# Designing a nanobody against a MutT/nudix family protein

The surface in question on this MutT/nudix family protein ran from the start of the chain and its first helix, across a loop and helix rich in glutamate, to neighbouring strands bearing leucine and tyrosine. The binder was a nanobody of 121 residues with three variable loops, CDR1, CDR2 and CDR3. Every structure here was computed, and every binding outcome is a prediction from a modelled interface, not a measurement.

Target sequence: MGYVEDLRTLVGNQPFLLVRPSVAILNEKGQILLVKYQDQTWGIPGGLMELGETVEECIRREVKEEINIEIGSVQLFGVYSGEKLYTKLKNGHEYYNIIIGYLCTEYNGQLKPDGNEVIEAEFFDLNKIPEKTDPYIKQKLEQLGPKLQFILRASQ

Starting nanobody: EVQLVESGGGLVQAGGSLRLSCAASGRITSKYRFGWFRQAPGKERTFVARIYWRVDITYYADSVKGRFTISRDNAKNTVYLQMNSLKPEDTAIYYCAALLRGRDGESKEYWGQGTQVTVSS

Predicted structure:
Amino acid sequence: MGYVEDLRTLVGNQPFLLVRPSVAILNEKGQILLVKYQDQTWGIPGGLMELGETVEECIRREVKEEINIEIGSVQLFGVYSGEKLYTKLKNGHEYYNIIIGYLCTEYNGQLKPDGNEVIEAEFFDLNKIPEKTDPYIKQKLEQLGPKLQFILRASQ
Amino acid sequence: EVQLVESGGGLVQAGGSLRLSCAASGRITSKYRFGWFRQAPGKERTFVARIYWRVDITYYADSVKGRFTISRDNAKNTVYLQMNSLKPEDTAIYYCAALLRGRDGESKEYWGQGTQVTVSS
Repeated sequence: MGYVEDLRTLVGNQPFLLVRPSVAILNEKGQILLVKYQDQTWGIPGGLMELGETVEECIRREVKEEINIEIGSVQLFGVYSGEKLYTKLKNGHEYYNIIIGYLCTEYNGQLKPDGNEVIEAEFFDLNKIPEKTDPYIKQKLEQLGPKLQFILRASQ
Repeated sequence: EVQLVESGGGLVQAGGSLRLSCAASGRITSKYRFGWFRQAPGKERTFVARIYWRVDITYYADSVKGRFTISRDNAKNTVYLQMNSLKPEDTAIYYCAALLRGRDGESKEYWGQGTQVTVSS
């Protein structure tokens, strides 16, 4: 069916790596776009790569699918991996994320959550991140806030 | 929920052609992947073809390569299987499947009720 599903079938419950390009979208006020999932948690837009696409194509596809936005130029700002990106699902499947983080300050369109995977999309001040935000995302946004603000100012 | 309805099956002579259609209804997003499977009498259901969301990415079982073509019409939310140069071995119930990929790489599967294809010698 799809790449990740085929791989899981081959390896069973064994842990493997998932590549997850993600994008921090900043508006002119320096607020970051977060998306709310069905389980009521907030995170950064992005998703799993498919065979044959580039990291940037993946980001554009996921953002368009999840919230109906076209984004402009993207800039790589970090790659994140390791023990803190481990997940064990209820069915016993395990994986580690590799997050390839991009920054974008140019976008067009009106936010329209897909209503399936993403139920809300909203810009937040970096110091007012929702309580139910993925803890790793929240920690990274606190660490990277000054860098994100500096990059935003340089682009204006 | 997604509903899938196959059509276009029937009886055809060996060497002939058929075009199967799978109409998808319900809340269809670009997160869905579509494919065709078939089940011959007394056999397990086997993979036939799938189409990735991206244009130009298709995959076929070896037994149908060069004879079958999967395609999609986004405006109609319909997936097609063009079957050419049909052989008696292609006789089976053909099922359309849709796969909704979740954020964690886990997927939910949806299946049609199937359409019979019978290839006479």

Residues are numbered sequentially along each chain, without an antibody numbering scheme. Mutations were always in the binder, and each mutant was made from, and compared with, the running best. At first this was the starting nanobody, which could not be placed reliably on the target.

Mutant 1. Upon mutation of arginine 50 to leucine and arginine 54 to tyrosine in CDR2, with leucine 99 to phenylalanine and arginine 103 to lysine in CDR3, the complex was predicted to form less readily. Losing positive charge may have been costly against an acidic surface, but neither design had a dependable pose in which to check this. The mutations were dropped.

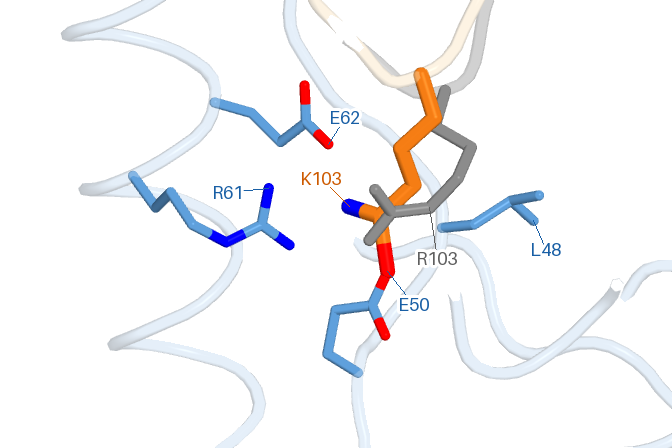
Arginine 103 to lysine near target Leu48, Glu50, Arg61 and Glu62, with the old binder laid onto the new pose; old side chains are gray, new ones orange and target residues blue. Each close-up shows one of several predicted models, with close polar atoms joined by dashes; only those that persist from model to model count as bonds in the text.

Mutant 2. Once serine 30 to glutamate (CDR1), tyrosine 52 to asparagine (CDR2), and arginine 103 to valine and aspartate 104 to leucine (CDR3) were introduced, the predicted interaction weakened. The set removed an aromatic ring and made part of CDR3 hydrophobic. The pose stayed uncertain, so no contact explained the loss, and the starting design was kept.

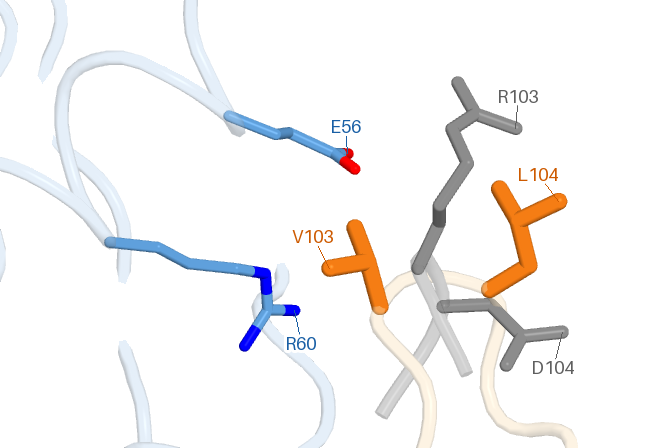
Arginine 103 to valine and aspartate 104 to leucine near target Glu56 and Arg60, with the old binder laid onto the new pose.

Mutant 3. With glutamate 109 changed to lysine in CDR3, the predicted interaction was essentially unaffected. This charge reversal alone did not settle the binder on the target, and it was not adopted.

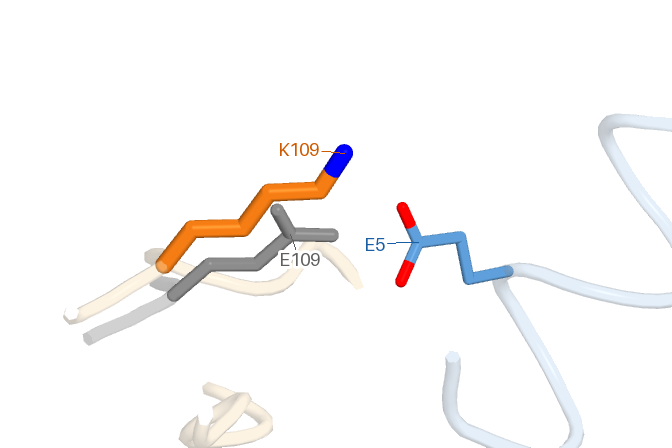
Glutamate 109 to lysine, shown with target Glu5.

Mutant 4. After serine 30 to lysine in CDR1, with arginine 103 to asparagine, glycine 105 to alanine and serine 107 to alanine in CDR3, the binder was expected to bind more loosely. In effect, a positive charge moved between loops and CDR3 lost some flexibility. No trustworthy contacts were available to explain the result, and the set was discarded.

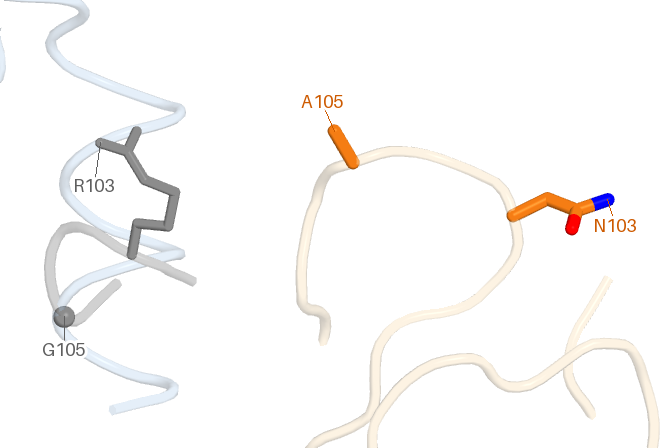
Arginine 103 to asparagine and glycine 105 to alanine, with the old binder laid onto the new pose and no target residue near enough to draw.

Mutant 5. Upon mutation of serine 30 to phenylalanine and lysine 31 to glutamine (CDR1), tyrosine 52 to tryptophan (CDR2) and glycine 105 to arginine (CDR3), the complex was predicted to form less readily. Added bulk in all three loops left the placement unresolved and the cause of the loss unknown. Nothing was carried forward.

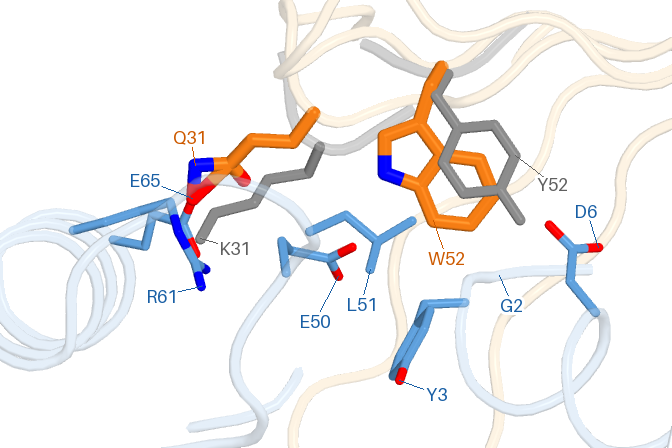
Lysine 31 to glutamine and tyrosine 52 to tryptophan near target Gly2, Tyr3, Asp6, Glu50, Leu51, Arg61 and Glu65, with the old binder laid onto the new pose.

Mutant 6. Once glycine 102 to lysine and arginine 103 to lysine were introduced in CDR3, the modelled interaction weakened, again without a reliable pose. The loop had gained positive charge, so charge alone seemed insufficient for this acidic target. Both mutations were dropped.

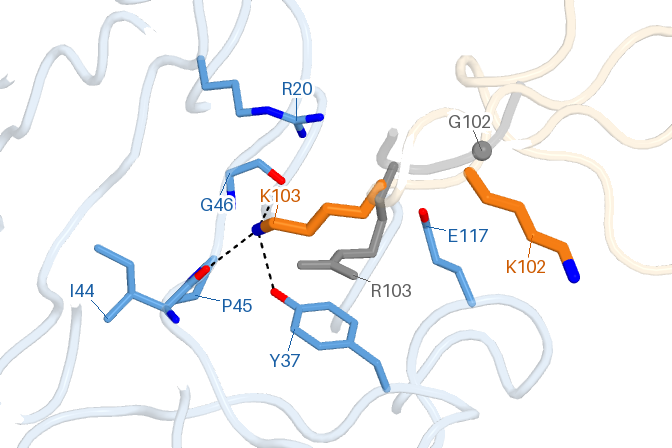
Glycine 102 to lysine and arginine 103 to lysine near target Arg20, Tyr37, Ile44, Pro45, Gly46 and Glu117.

Mutant 7. With tyrosine 52 changed to tryptophan in CDR2, and leucine 100 to aspartate, arginine 103 to threonine and aspartate 104 to serine in CDR3, interaction was predicted to be disfavoured. The pose was too uncertain to explain why, and the starting design remained the running best. Every weaker mutant so far had replaced binder Arg103 or Tyr52, though always alongside other changes.

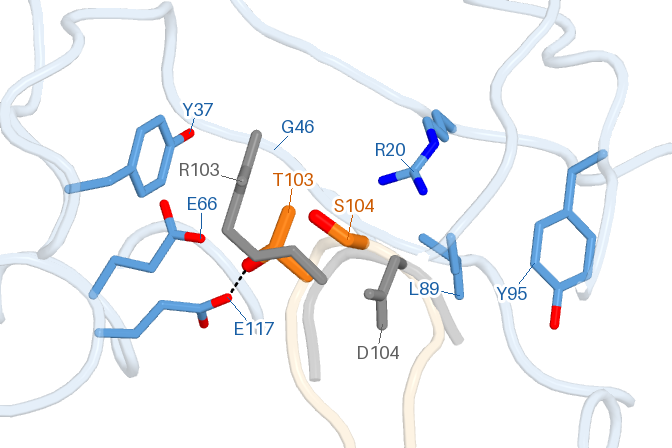
Arginine 103 to threonine and aspartate 104 to serine near target Arg20, Tyr37, Gly46, Glu66, Leu89, Tyr95 and Glu117.

Mutant 8. After threonine 29 to serine in CDR1 and glutamate 109 to lysine in CDR3, the binder was predicted to bind tighter. It now had a credible pose, in which Ser29 just grazed target Glu65 and Lys109 made no lasting contact. Since Lys109 alone had changed little in mutant 3, the serine probably mattered, either itself or in combination. Removing threonine's methyl group may have let CDR1 settle against the helix carrying Glu65. This became the running best.

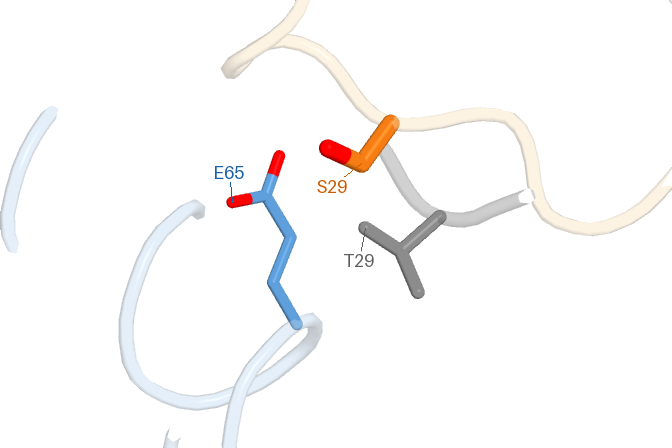
Threonine 29 to serine beside target Glu65.

Mutant 9. Upon mutation of serine 30 to alanine in CDR1 and serine 107 to histidine in CDR3, the complex was predicted to form far less readily. Binder Ser30 had hydrogen-bonded to target Glu65 through both backbone and side chain, while Ser107 had rested against and hydrogen-bonded to Glu5 in the target's first helix. The mutant had no dependable pose. Histidine may have been too large for that spot, but the two mutations could not be separated here. Mutant 8 was kept.

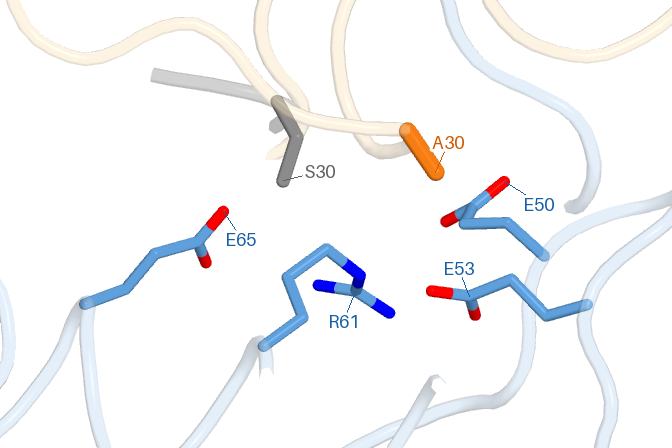
Serine 30 to alanine near target Glu50, Glu53, Arg61 and Glu65.

Mutant 10. Once arginine 33 to serine (CDR1) and leucine 99 to phenylalanine, glycine 102 to methionine and glycine 105 to alanine (CDR3) were introduced, the predicted interaction strengthened. Binder Arg33 had lain against target Met1, Gly2 and Glu50, forming a salt bridge with the last; Ser33 instead hydrogen-bonded to the Met1 backbone. Phe99 packed against Met1 as leucine had. Both glycines had made only glancing contacts, whereas Met102 leaned on target Glu117 and Ala105 on Tyr95. Fuller packing by CDR3 plausibly outweighed the lost salt bridge, although no one mutation could be credited. CDR1 also shifted: Ser29 gained a hydrogen bond to target Glu65, Ser30 exchanged Glu65 for Glu53, and Arg27 lost its bond to the Asp114 backbone. All four mutations entered the running best.

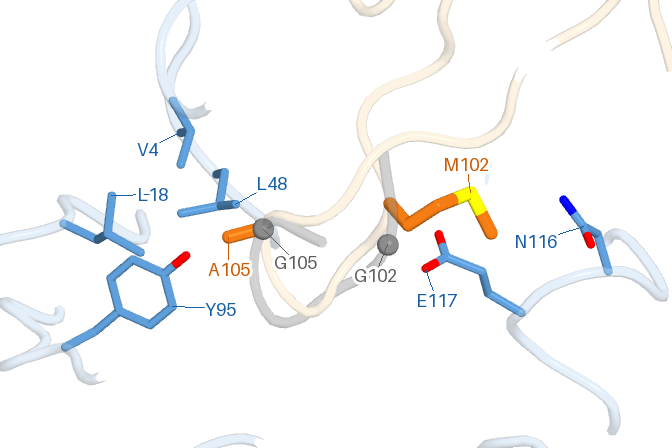
Glycine 105 to alanine and glycine 102 to methionine near target Val4, Leu18, Leu48, Tyr95, Asn116 and Glu117.

Mutant 11. With tyrosine 59 changed to glutamate in CDR2, and phenylalanine 99 to methionine, leucine 100 to phenylalanine and alanine 105 to serine in CDR3, interaction was predicted to be strongly disfavoured. Binder Tyr59 had packed against target Asp6, Phe99 against Met1 and Ala105 against Tyr95, while Leu100 had only brushed Asn116. The mutant could no longer be placed with confidence. Repulsion between the new glutamate and Asp6 was one plausible cause among several. Mutant 10 was kept.

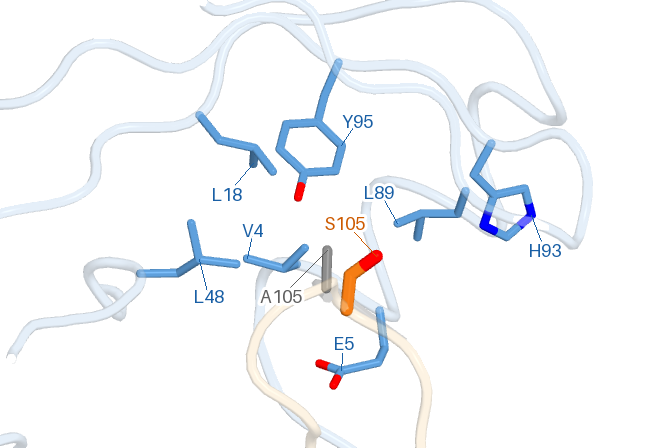
Alanine 105 to serine near target Val4, Glu5, Leu18, Leu48, Leu89, His93 and Tyr95.

Mutant 12. After serine 30 to alanine in CDR1, this time alone, the binder was predicted to bind much tighter. The serine had hydrogen-bonded to target Glu53 and Arg61; the alanine packed against the loop residues Glu50 and Glu53. Binder Ser29 now rested on Arg61, and Tyr52 and Ser107 gained hydrogen bonds to the backbone of target Gly2 and Met1, respectively. In exchange, binder Arg54 left Glu53 and Ser107 lost a backbone bond to Glu5. A buried hydroxyl must repay the cost of shedding water, and a methyl group may have seated the loop more cheaply. The loss in mutant 9 therefore probably reflected His107 or the different background, in which Ser30 bonded to Glu65. This became the running best.

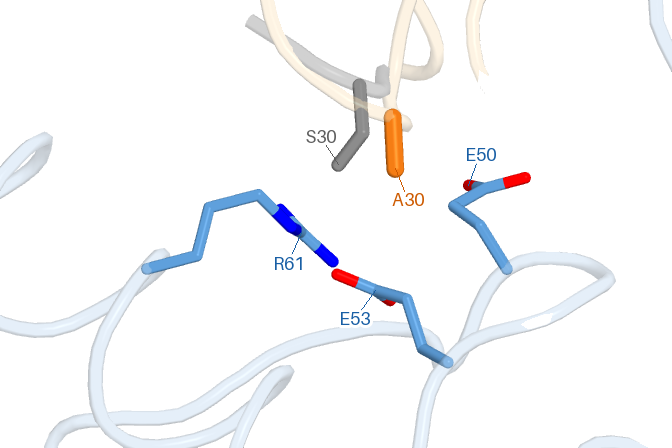
Serine 30 to alanine near target Glu50, Glu53 and Arg61.

Mutant 13. Upon mutation of alanine 105 to glycine in CDR3, the complex was predicted to form less readily. The alanine had packed against Tyr95 on a target strand, whereas glycine merely skimmed Val4, Glu5 and Leu48. Binder Arg101 lost its packing on Val4 and its salt bridge to Glu5, bonding instead to the Leu48 backbone and approaching the like-charged Arg61. Binder Tyr52 also lost its bond to the Gly2 backbone. This reversal isolated one mutation from mutant 10 and suggested that, in this pose, the methyl group both filled space and steadied CDR3. Alanine was retained.

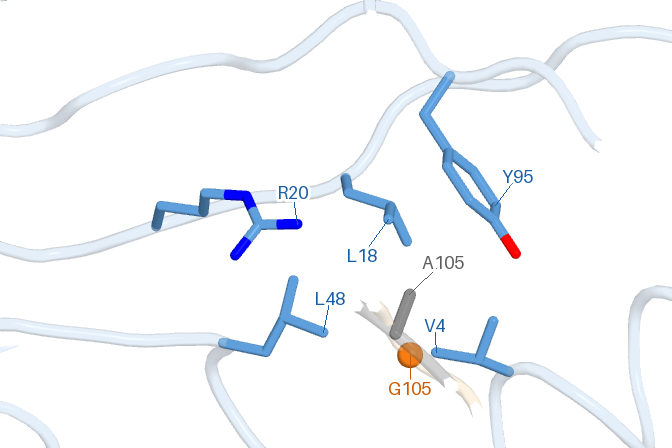
Alanine 105 to glycine near target Val4, Leu18, Arg20, Leu48 and Tyr95.

Mutant 14. Once tyrosine 59 to arginine was introduced in CDR2, the predicted interaction persisted essentially unaltered. Tyrosine had packed against and hydrogen-bonded to target Asp6; arginine formed a salt bridge with it. Contacts elsewhere were traded: binder Phe47 gained packing on Met1 as Arg50 lost it, and Glu106 gained a hydrogen bond to Tyr95 as Tyr52 lost its bond to Gly2. Either side chain apparently suited Asp6, and the running best kept its tyrosine.

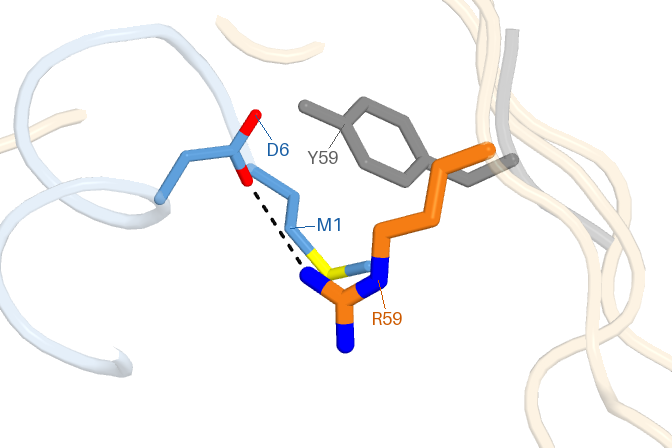
Tyrosine 59 to arginine near target Met1 and Asp6.

Mutant 15. With serine 29 changed to asparagine and lysine 31 to arginine in CDR1, and arginine 103 to tyrosine and glutamate 106 to arginine in CDR3, interaction was predicted to be strongly disfavoured. Binder Ser29 had hydrogen-bonded to target Glu65, and Lys31 had formed salt bridges with Glu62, Glu65 and Glu117 despite lying against Arg61. Binder Arg103 had paired with Asp39, packed on Tyr37 and bonded through its backbone to Arg20 and Glu117. Binder Glu106 had touched Leu89 and hydrogen-bonded to Asn91. No reliable pose survived, probably because several anchors were disturbed together, and the set was dropped.

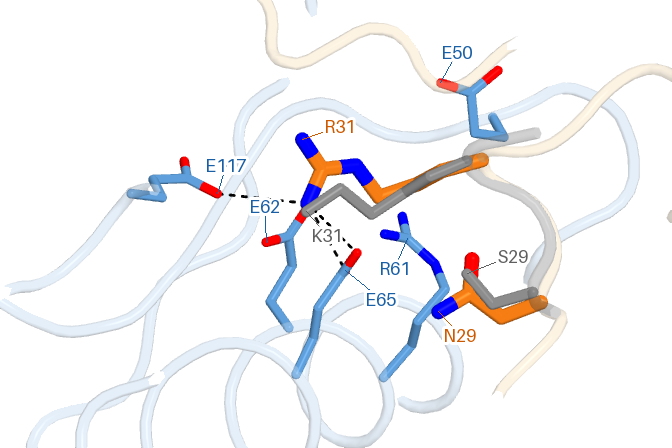
Lysine 31 to arginine and serine 29 to asparagine near target Glu50, Arg61, Glu62, Glu65 and Glu117.

The best design overall was mutant 12, which had a confidently modelled interface and was predicted to bind far better than the start. It carried Ser29, Ala30, Ser33, Phe99, Met102, Ala105 and Lys109.

Final nanobody: EVQLVESGGGLVQAGGSLRLSCAASGRISAKYSFGWFRQAPGKERTFVARIYWRVDITYYADSVKGRFTISRDNAKNTVYLQMNSLKPEDTAIYYCAAFLRMRDAESKKYWGQGTQVTVSS

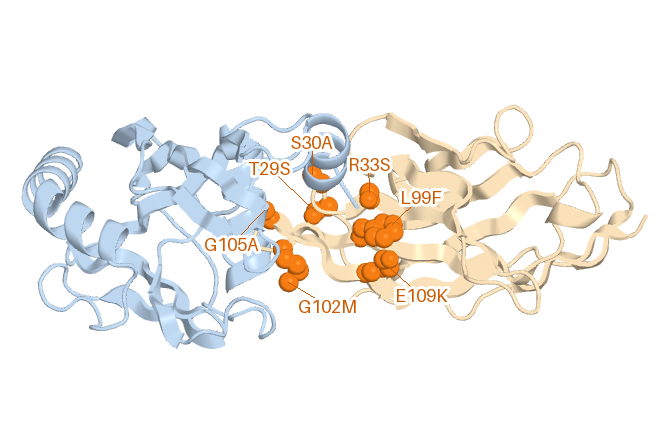
The whole final complex, with the target pale blue, the binder pale orange and side chains that differ from the start as orange spheres.

The predictions favoured a binder that met the target's acidic groups with well-placed basic side chains. Binder Lys31 served Glu62, Glu65 and Glu117; Arg50 served Asp6; Arg54, Glu57; Arg101, Glu5 and Glu50; and Arg103, Asp39. The start of the target chain was held by aromatic packing and hydrogen bonds, with binder Phe99 on Met1, Tyr52 on Gly2, Tyr3 and Leu51, and Ser33 and Ser107 bonded to the Met1 backbone. These roles were inferred from modelled contacts and were not tested singly.

The clearest predicted preferences were for alanine over serine at binder position 30, against target Glu50 and Glu53, and for alanine over glycine at 105, against Tyr95. Serine appeared to suit position 29, and either tyrosine or arginine suited 59. On the weaker evidence of combined mutations, the predictions favoured avoiding an acid opposite target Asp6, bulk at binder position 107, and replacement of binder Lys31, Tyr52 or Arg103.